# Reshaping a minibinder against a phage tail assembly chaperone

An isoleucine sat amid the strand residues of this site, its greasy side chain flanked by a nearby valine and proline. It belonged to the target, a phage tail assembly chaperone from Bacillota, and faced a 63-residue helical minibinder. All structures and binding effects described here came from computational prediction, with nothing measured at the bench.

Target sequence: MSDLNKEDVLAFEGDLLQGLLQAGEDAQSETVSITIQRKGKTYFAFRIRPLTEQEYNEAAEKATTYERNRQLGVRIPQSRDDALFRSLLIYKATVDEDRQKLWNNKAAWQHFNVLSGPDLIDRVLLPGEKLAVVGKIDELSGYGTDLEETAKNSSRPEDGQPSSTTSSSESA

Starting binder: QERYFYFFNYYFYDLMKLFRRLKRNMSESEALEKLREAIETIKDPDFRRELERFLEYFERRSQ

This is the structural model for those sequences.
Amino acid sequence: MSDLNKEDVLAFEGDLLQGLLQAGEDAQSETVSITIQRKGKTYFAFRIRPLTEQEYNEAAEKATTYERNRQLGVRIPQSRDDALFRSLLIYKATVDEDRQKLWNNKAAWQHFNVLSGPDLIDRVLLPGEKLAVVGKIDELSGYGTDLEETAKNSSRPEDGQPSSTTSSSESA
Amino acid sequence: QERYFYFFNYYFYDLMKLFRRLKRNMSESEALEKLREAIETIKDPDFRRELERFLEYFERRSQ
Repeated sequence: MSDLNKEDVLAFEGDLLQGLLQAGEDAQSETVSITIQRKGKTYFAFRIRPLTEQEYNEAAEKATTYERNRQLGVRIPQSRDDALFRSLLIYKATVDEDRQKLWNNKAAWQHFNVLSGPDLIDRVLLPGEKLAVVGKIDELSGYGTDLEETAKNSSRPEDGQPSSTTSSSESA
Repeated sequence: QERYFYFFNYYFYDLMKLFRRLKRNMSESEALEKLREAIETIKDPDFRRELERFLEYFERRSQ
């Protein structure tokens, strides 16, 4: 029996528009709750949402040091502050209600002597926790999604085998 | 691996805009050389190396 229902739901003329609109709305509304626990003690929780490519780019640009190349008339990126970059991603991905209560909490800023939500994040979350949260943000934002091509004449798509253990220790 | 790829996309996109601007006034090979020269000005050696790797990947794909 064929899998016509998947194509019927997404591929027909009128429902193409509906599928397009629904994809856009879902990309903005899905959330995941993150709970911060250490040694059996729960401290707090917050919700994250997917980020757009523009939001990733904004965080990257704000964390990047540039120098102008006068010969070429442009600025050239020189380095990225990865700790700041991760804190910016967490700040942006936190749903607005939770961001105001946690990362923009002025009493917390005064307590830790910081002046911004991203700085508070850096003071409150452990480096490994930040890395894990960013991993969840990336997952929620669709990174690592395996998009399959439908092919009538071919067998099952082969899942990519890791050809080697990646040497990654960096976050996204 | 994937985190490095996201890194490349954010910065290589800006460099590709530079490349397209350079191509308005010079050949593709001259523009690629200018792009490579710009990457060589990067002071952070790890950051420079990652962009160099992506430039090599791009050059292989565009041939």

Each mutant was built on and compared with the working design, meaning the best binder up to that point.

## The N-terminal loop and the helices facing the strands

R3I was predicted to be harmless, but was not kept. In the binder's N-terminal loop, Arg3 had no lasting partner, and isoleucine only grazed the target's Asp138. As the binder shifted, its Glu50 gained a salt bridge to target Arg80, while its Arg21 lost a hydrogen bond to the backbone of target Leu72.

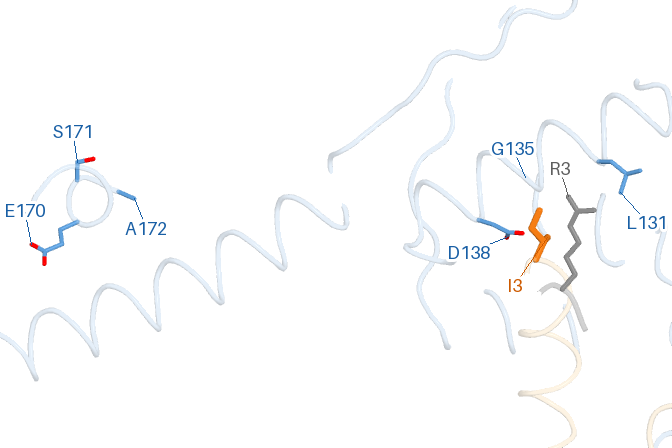
R3I near target Leu131, Gly135 and Asp138, with the old side chain gray, the new one orange and target residues blue. The close-ups each come from a single predicted structure, whose polar contacts are dashed; the discussion ignores those that don't recur across predictions.

L22Y, in helix 1, was predicted to be damaging. The leucine had lightly brushed target Leu72, and with tyrosine the binder could not be placed reliably. The larger, more polar ring may have fitted poorly there.

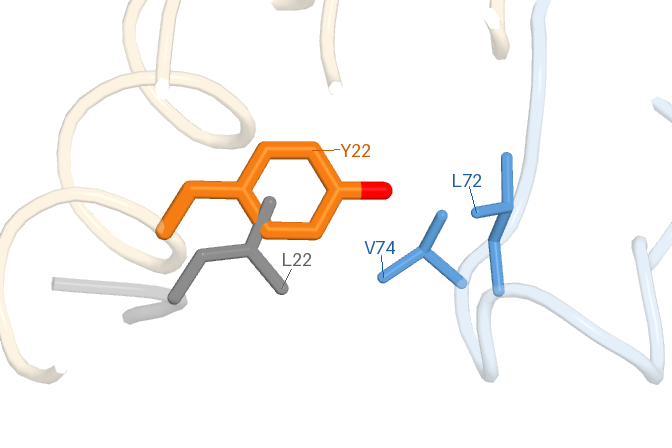
L22Y beside target Leu72 and Val74.

Y11M+R21I+T41Q came out as tolerated in the prediction, leaving the working design unchanged. Binder Tyr11 had hydrogen-bonded to target Thr64 and rested against Thr64 and Pro77, whereas methionine lay against target Arg80. Binder Ile21 traded arginine's hydrogen bond for contact with target Val74, and position 41 in helix 2 stayed marginal. New packing by binder Leu18, Leu22 and Phe47 perhaps offset the loss of binder Lys43's polar bonds.

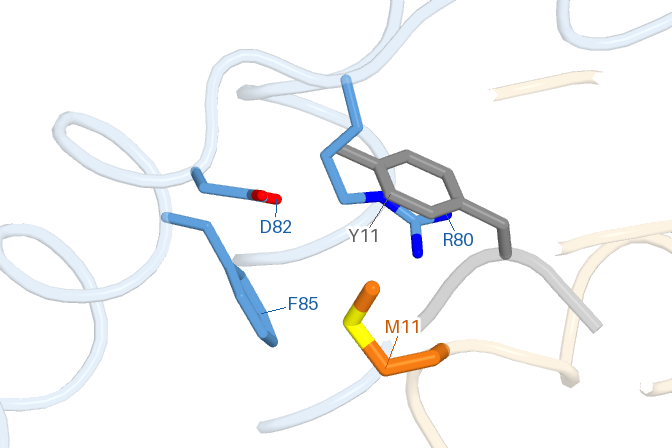
Y11M near target Arg80, Asp82 and Phe85, with the old binder laid onto the new pose.

Y6F+L15Y+K43F was predicted to be harmful, and gave no trustworthy complex. Binder Tyr6 had leaned on target Asp138 and Tyr143, while binder Leu15 had no regular contact. Binder Lys43 had formed a salt bridge with target Glu67 and a backbone hydrogen bond to target Gln78. Phenylalanine cannot pair with a charge, which made K43F a plausible but unproven culprit.

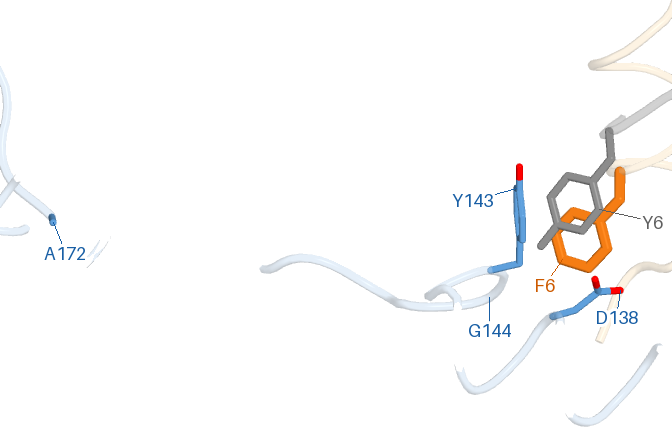
Y6F with target Asp138, Tyr143 and Gly144.

The prediction for Y4S+Y6P+F47L was neutral, and the mutant was set aside. Binder position 4 remained unengaged, Pro6 still met target Tyr143, and Leu47 in helix 3 covered target Pro77, Gln78 and Ser79 as phenylalanine had. Binder Asp44 gained a backbone-to-backbone hydrogen bond with target Gln78, while binder Arg21 lost its bond. None of the three aromatic rings seemed essential.

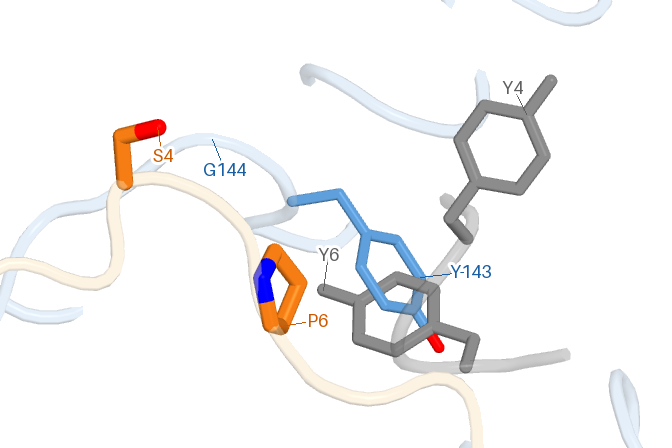
Y6P and Y4S near target Tyr143 and Gly144, with the old binder laid onto the new pose.

Y11Q was predicted to be tolerated, though it was not adopted. Glutamine preserved the hydrogen bond to target Thr64 and the packing against Thr64 and Pro77, and also reached target Arg80, so its amide apparently stood in for the tyrosine hydroxyl. Binder Asp14 picked up a hydrogen bond to target Tyr66, and binder Arg21 again let go.

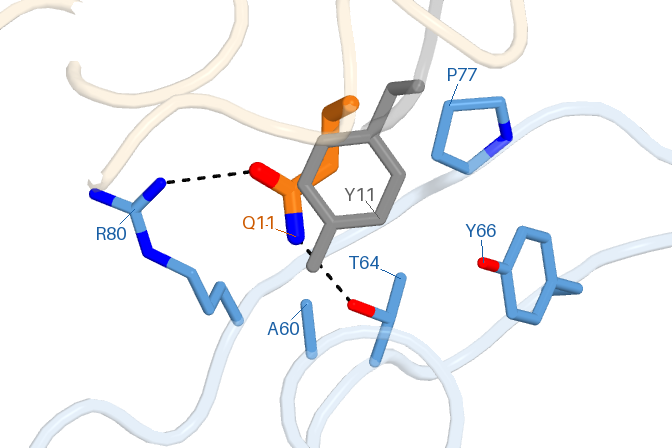
Y11Q among target Thr64, Tyr66, Pro77 and Arg80.

For Q1N, the predicted effect was negligible, and the working design stayed. Neither amide at the binder's tip engaged the target steadily. The shifted pose cost binder Arg21 its hydrogen bond and brought binder Arg3 near the like charge of target Arg86, with no evident net penalty.

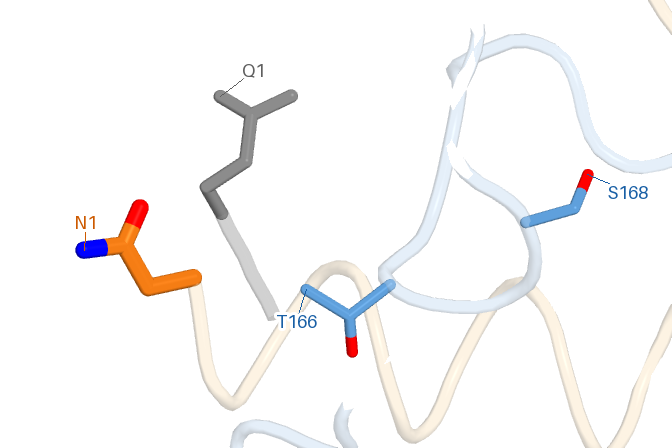
Q1N with target Thr166 and Ser168.

Y4W+A38S was predicted to be damaging, with no dependable pose. Binder Tyr4 had lacked a steady partner, but Ala38 in helix 2 had sat against target Ile76, the strand isoleucine. A hydroxyl may have suited that nonpolar surface badly, although the tryptophan could also have been responsible.

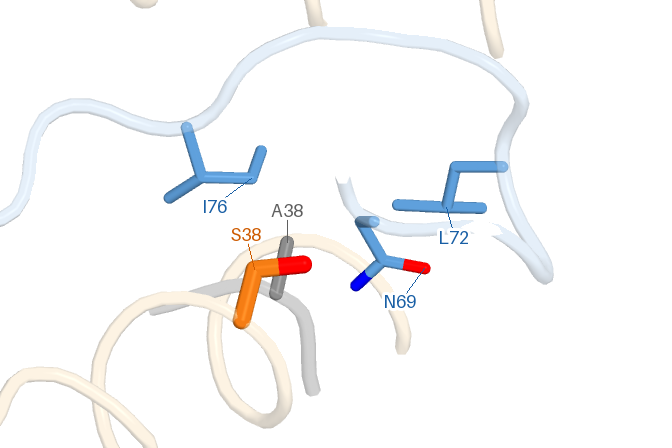
A38S beside target Asn69, Leu72 and Ile76.

Y10L+Y11W+I42R was predicted to be severely harmful. It altered three contacts at once: binder Tyr10 on the target's helical Asn57 and Ala60, binder Tyr11 on target Thr64 and Pro77, and binder Ile42 on target Ile76 and Gln78. Putting a charge beside Ile76 may have been costly, but the placement was too uncertain to show a cause.

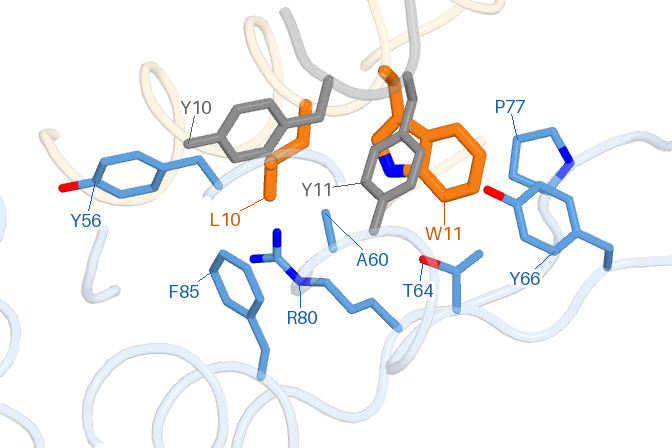
Y11W and Y10L near target Tyr56, Ala60, Thr64 and Pro77, with the mutant laid onto the earlier design's pose.

## Around the target's Ile76 and Pro77

E2Q+F47L was predicted to be advantageous and became the working design. Binder position 2 had no stable contact before or after, and Leu47 retained the packing on target Pro77, Gln78 and Ser79. The gains appeared elsewhere, as binder Phe7 settled against target Ala60 and Phe85, and binder Leu22 against target Leu72. The smaller leucine may have allowed this shift, but F47L had also been part of a neutral mutant, so neither replacement could claim the credit alone.

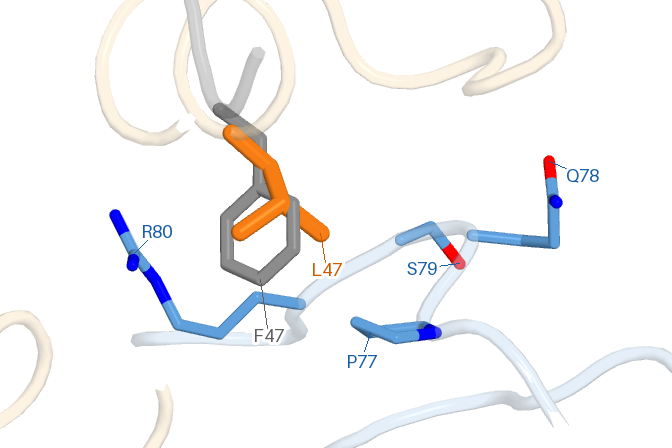
F47L against target Pro77, Gln78, Ser79 and Arg80.

On that background, Y11L+R21K+K43R was predicted to be harmful. Binder Arg43 kept both of lysine's polar bonds, and binder Lys21 rested on target Val74. Leucine at position 11, however, gave up target Thr64 and Pro77 and merely skimmed Arg80, while binder Phe7 and Tyr10 each lost some packing. Loosening of this loop was a possible cause, although methionine had earlier lost the same partners in a tolerated mutant.

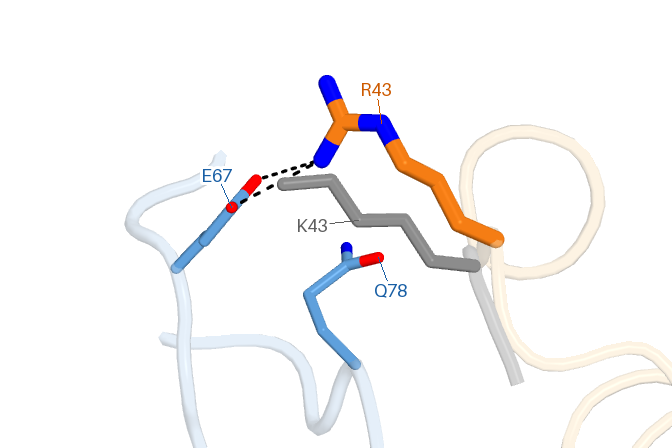
K43R with target Glu67 and Gln78.

T41L+L51M was predicted to be highly damaging, and no convincing pose emerged. Binder Thr41 had only brushed target Gln78, as binder Leu51 in helix 3 had target Pro77. Such faint contacts did not explain so large an effect.

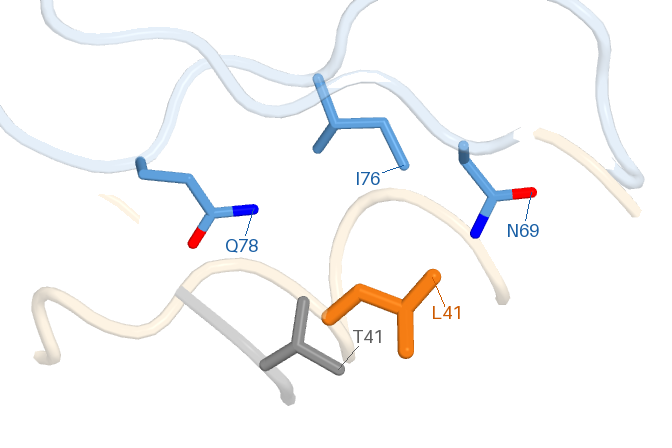
T41L near target Asn69, Ile76 and Gln78.

A38I on its own was predicted to be helpful and was carried forward. Like alanine, isoleucine lay against target Ile76, and its larger hydrocarbon surface probably covered that residue better, consistent with the poor showing of the serine mutant. The N-terminal loop also rearranged. Binder Tyr10 left target Asn57 and Tyr66 for Tyr56 and Phe85, binder Tyr11 gained a hydrogen bond to target Arg80, and binder Phe7 came off target Ala60.

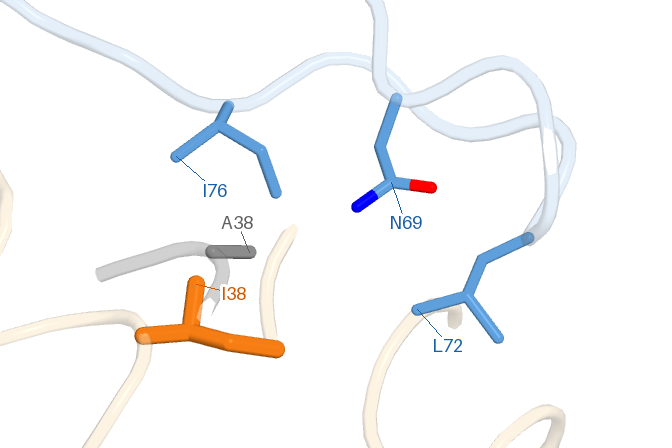
A38I beside target Asn69, Leu72 and Ile76.

Y6P+L18I+I42V, predicted to be advantageous, took over as the working design. Oddly, the replaced positions gained no partners. Binder Pro6 abandoned target Tyr56 and Tyr143, binder Ile18 kept target Val74 and Ile76 but not Leu72, and binder Val42 stayed on target Gln78. The benefit may have come from repositioning, since binder Phe8 now reached target Tyr56 and binder Tyr10 lay against target Arg80. No single replacement could be credited.

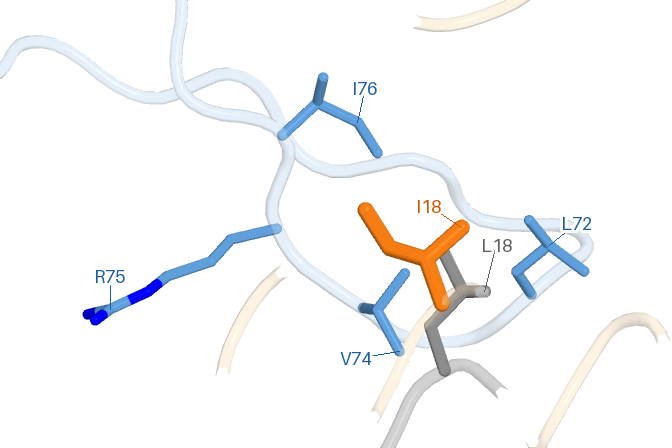
L18I with target Leu72, Val74, Arg75 and Ile76.

## The aromatic patch and the target's arginines

Q2E+Y10F+D14R was predicted to be damaging. Binder Asp14 in helix 1 had formed a salt bridge with target Arg75, and arginine put two positive charges together instead. Lacking the hydroxyl, binder Phe10 kept target Ala60 but exchanged Tyr56, Arg80 and Phe85 for Asn57 and Glu61. Binder Phe8 lost its aromatic partners and binder Tyr11 its hydrogen bond to target Arg80, while position 2 remained free. Both the repulsion and the displaced loop could have contributed.

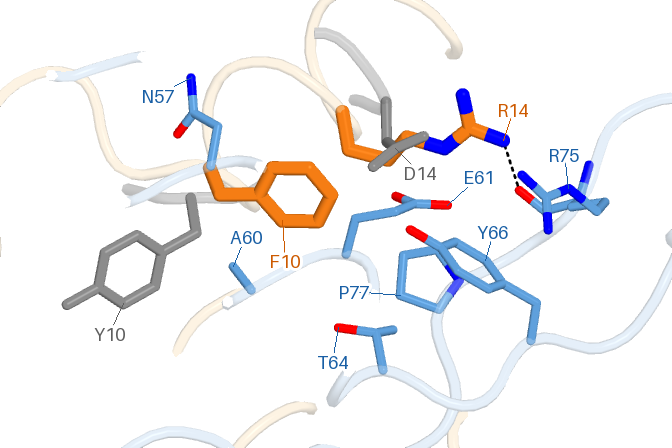
Y10F and D14R near target Asn57, Ala60, Glu61 and Arg75.

A harmful effect was predicted for F7Y+R21E+E50S. Binder position 7 had no steady contact with either ring. Binder Glu21 still touched target Val74, but lost arginine's hydrogen bonds to the backbone of target Leu72 and Gly73, and binder Ser50 dropped the salt bridge to target Arg80. Binder Phe8 also left target Tyr56, and binder Tyr11 lost its bond to Arg80. Earlier mutants had shed Arg21's hydrogen bond harmlessly, so the losses may have mattered in combination.

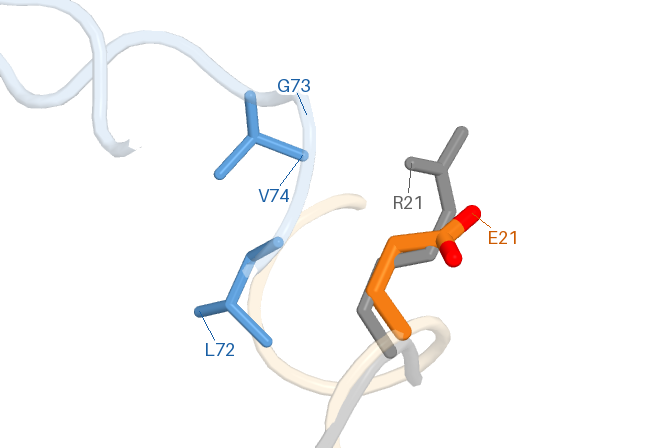
R21E beside target Leu72, Gly73 and Val74.

## The interface as a whole

The best design carried E2Q+Y6P+L18I+A38I+I42V+F47L. It was predicted to bind far better than the start, with a confidently modelled interface.

Best binder: QQRYFPFFNYYFYDLMKIFRRLKRNMSESEALEKLREIIETVKDPDLRRELERFLEYFERRSQ

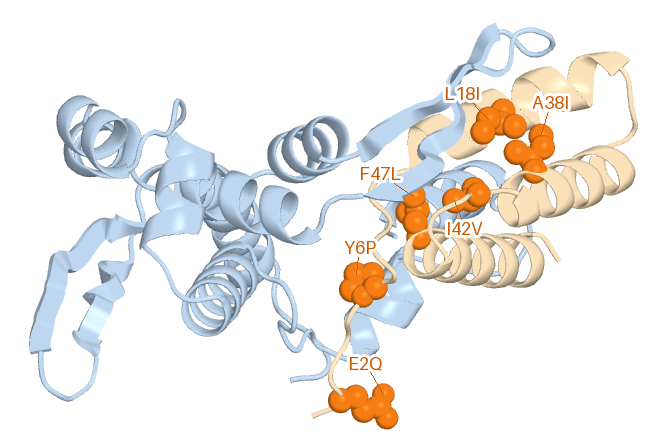
The whole complex, with the target pale blue, the binder pale orange and side chains that differ from the start as orange spheres.

The predictions favored aliphatic cover along the target's strands: binder Ile18 and Ile38 on target Ile76, binder Val42 on target Gln78, and binder Leu47 over target Pro77 to Ser79, with binder Leu22 on target Leu72 nearby. Isoleucine at position 38 was the only gain isolated by a single replacement. In the binder's loop, they favored aromatic Phe8 and Tyr10 around target Tyr56, and a hydrogen-bonding residue at position 11 facing target Thr64.

The preferred binder also matched charges, pairing its Asp14, Lys43 and Glu50 with the target's Arg75, Glu67 and Arg80, respectively, while its Arg21 and Asp44 bonded to the target's backbone. Tyrosine at binder position 22 was disfavored on its own. On the weaker evidence of combined replacements, the predictions also argued against reversing the charge at binder positions 14 or 21, removing it at 43 or 50, replacing Tyr10, pairing T41L with L51M, and putting polar side chains at 38 or 42 near the target's Ile76.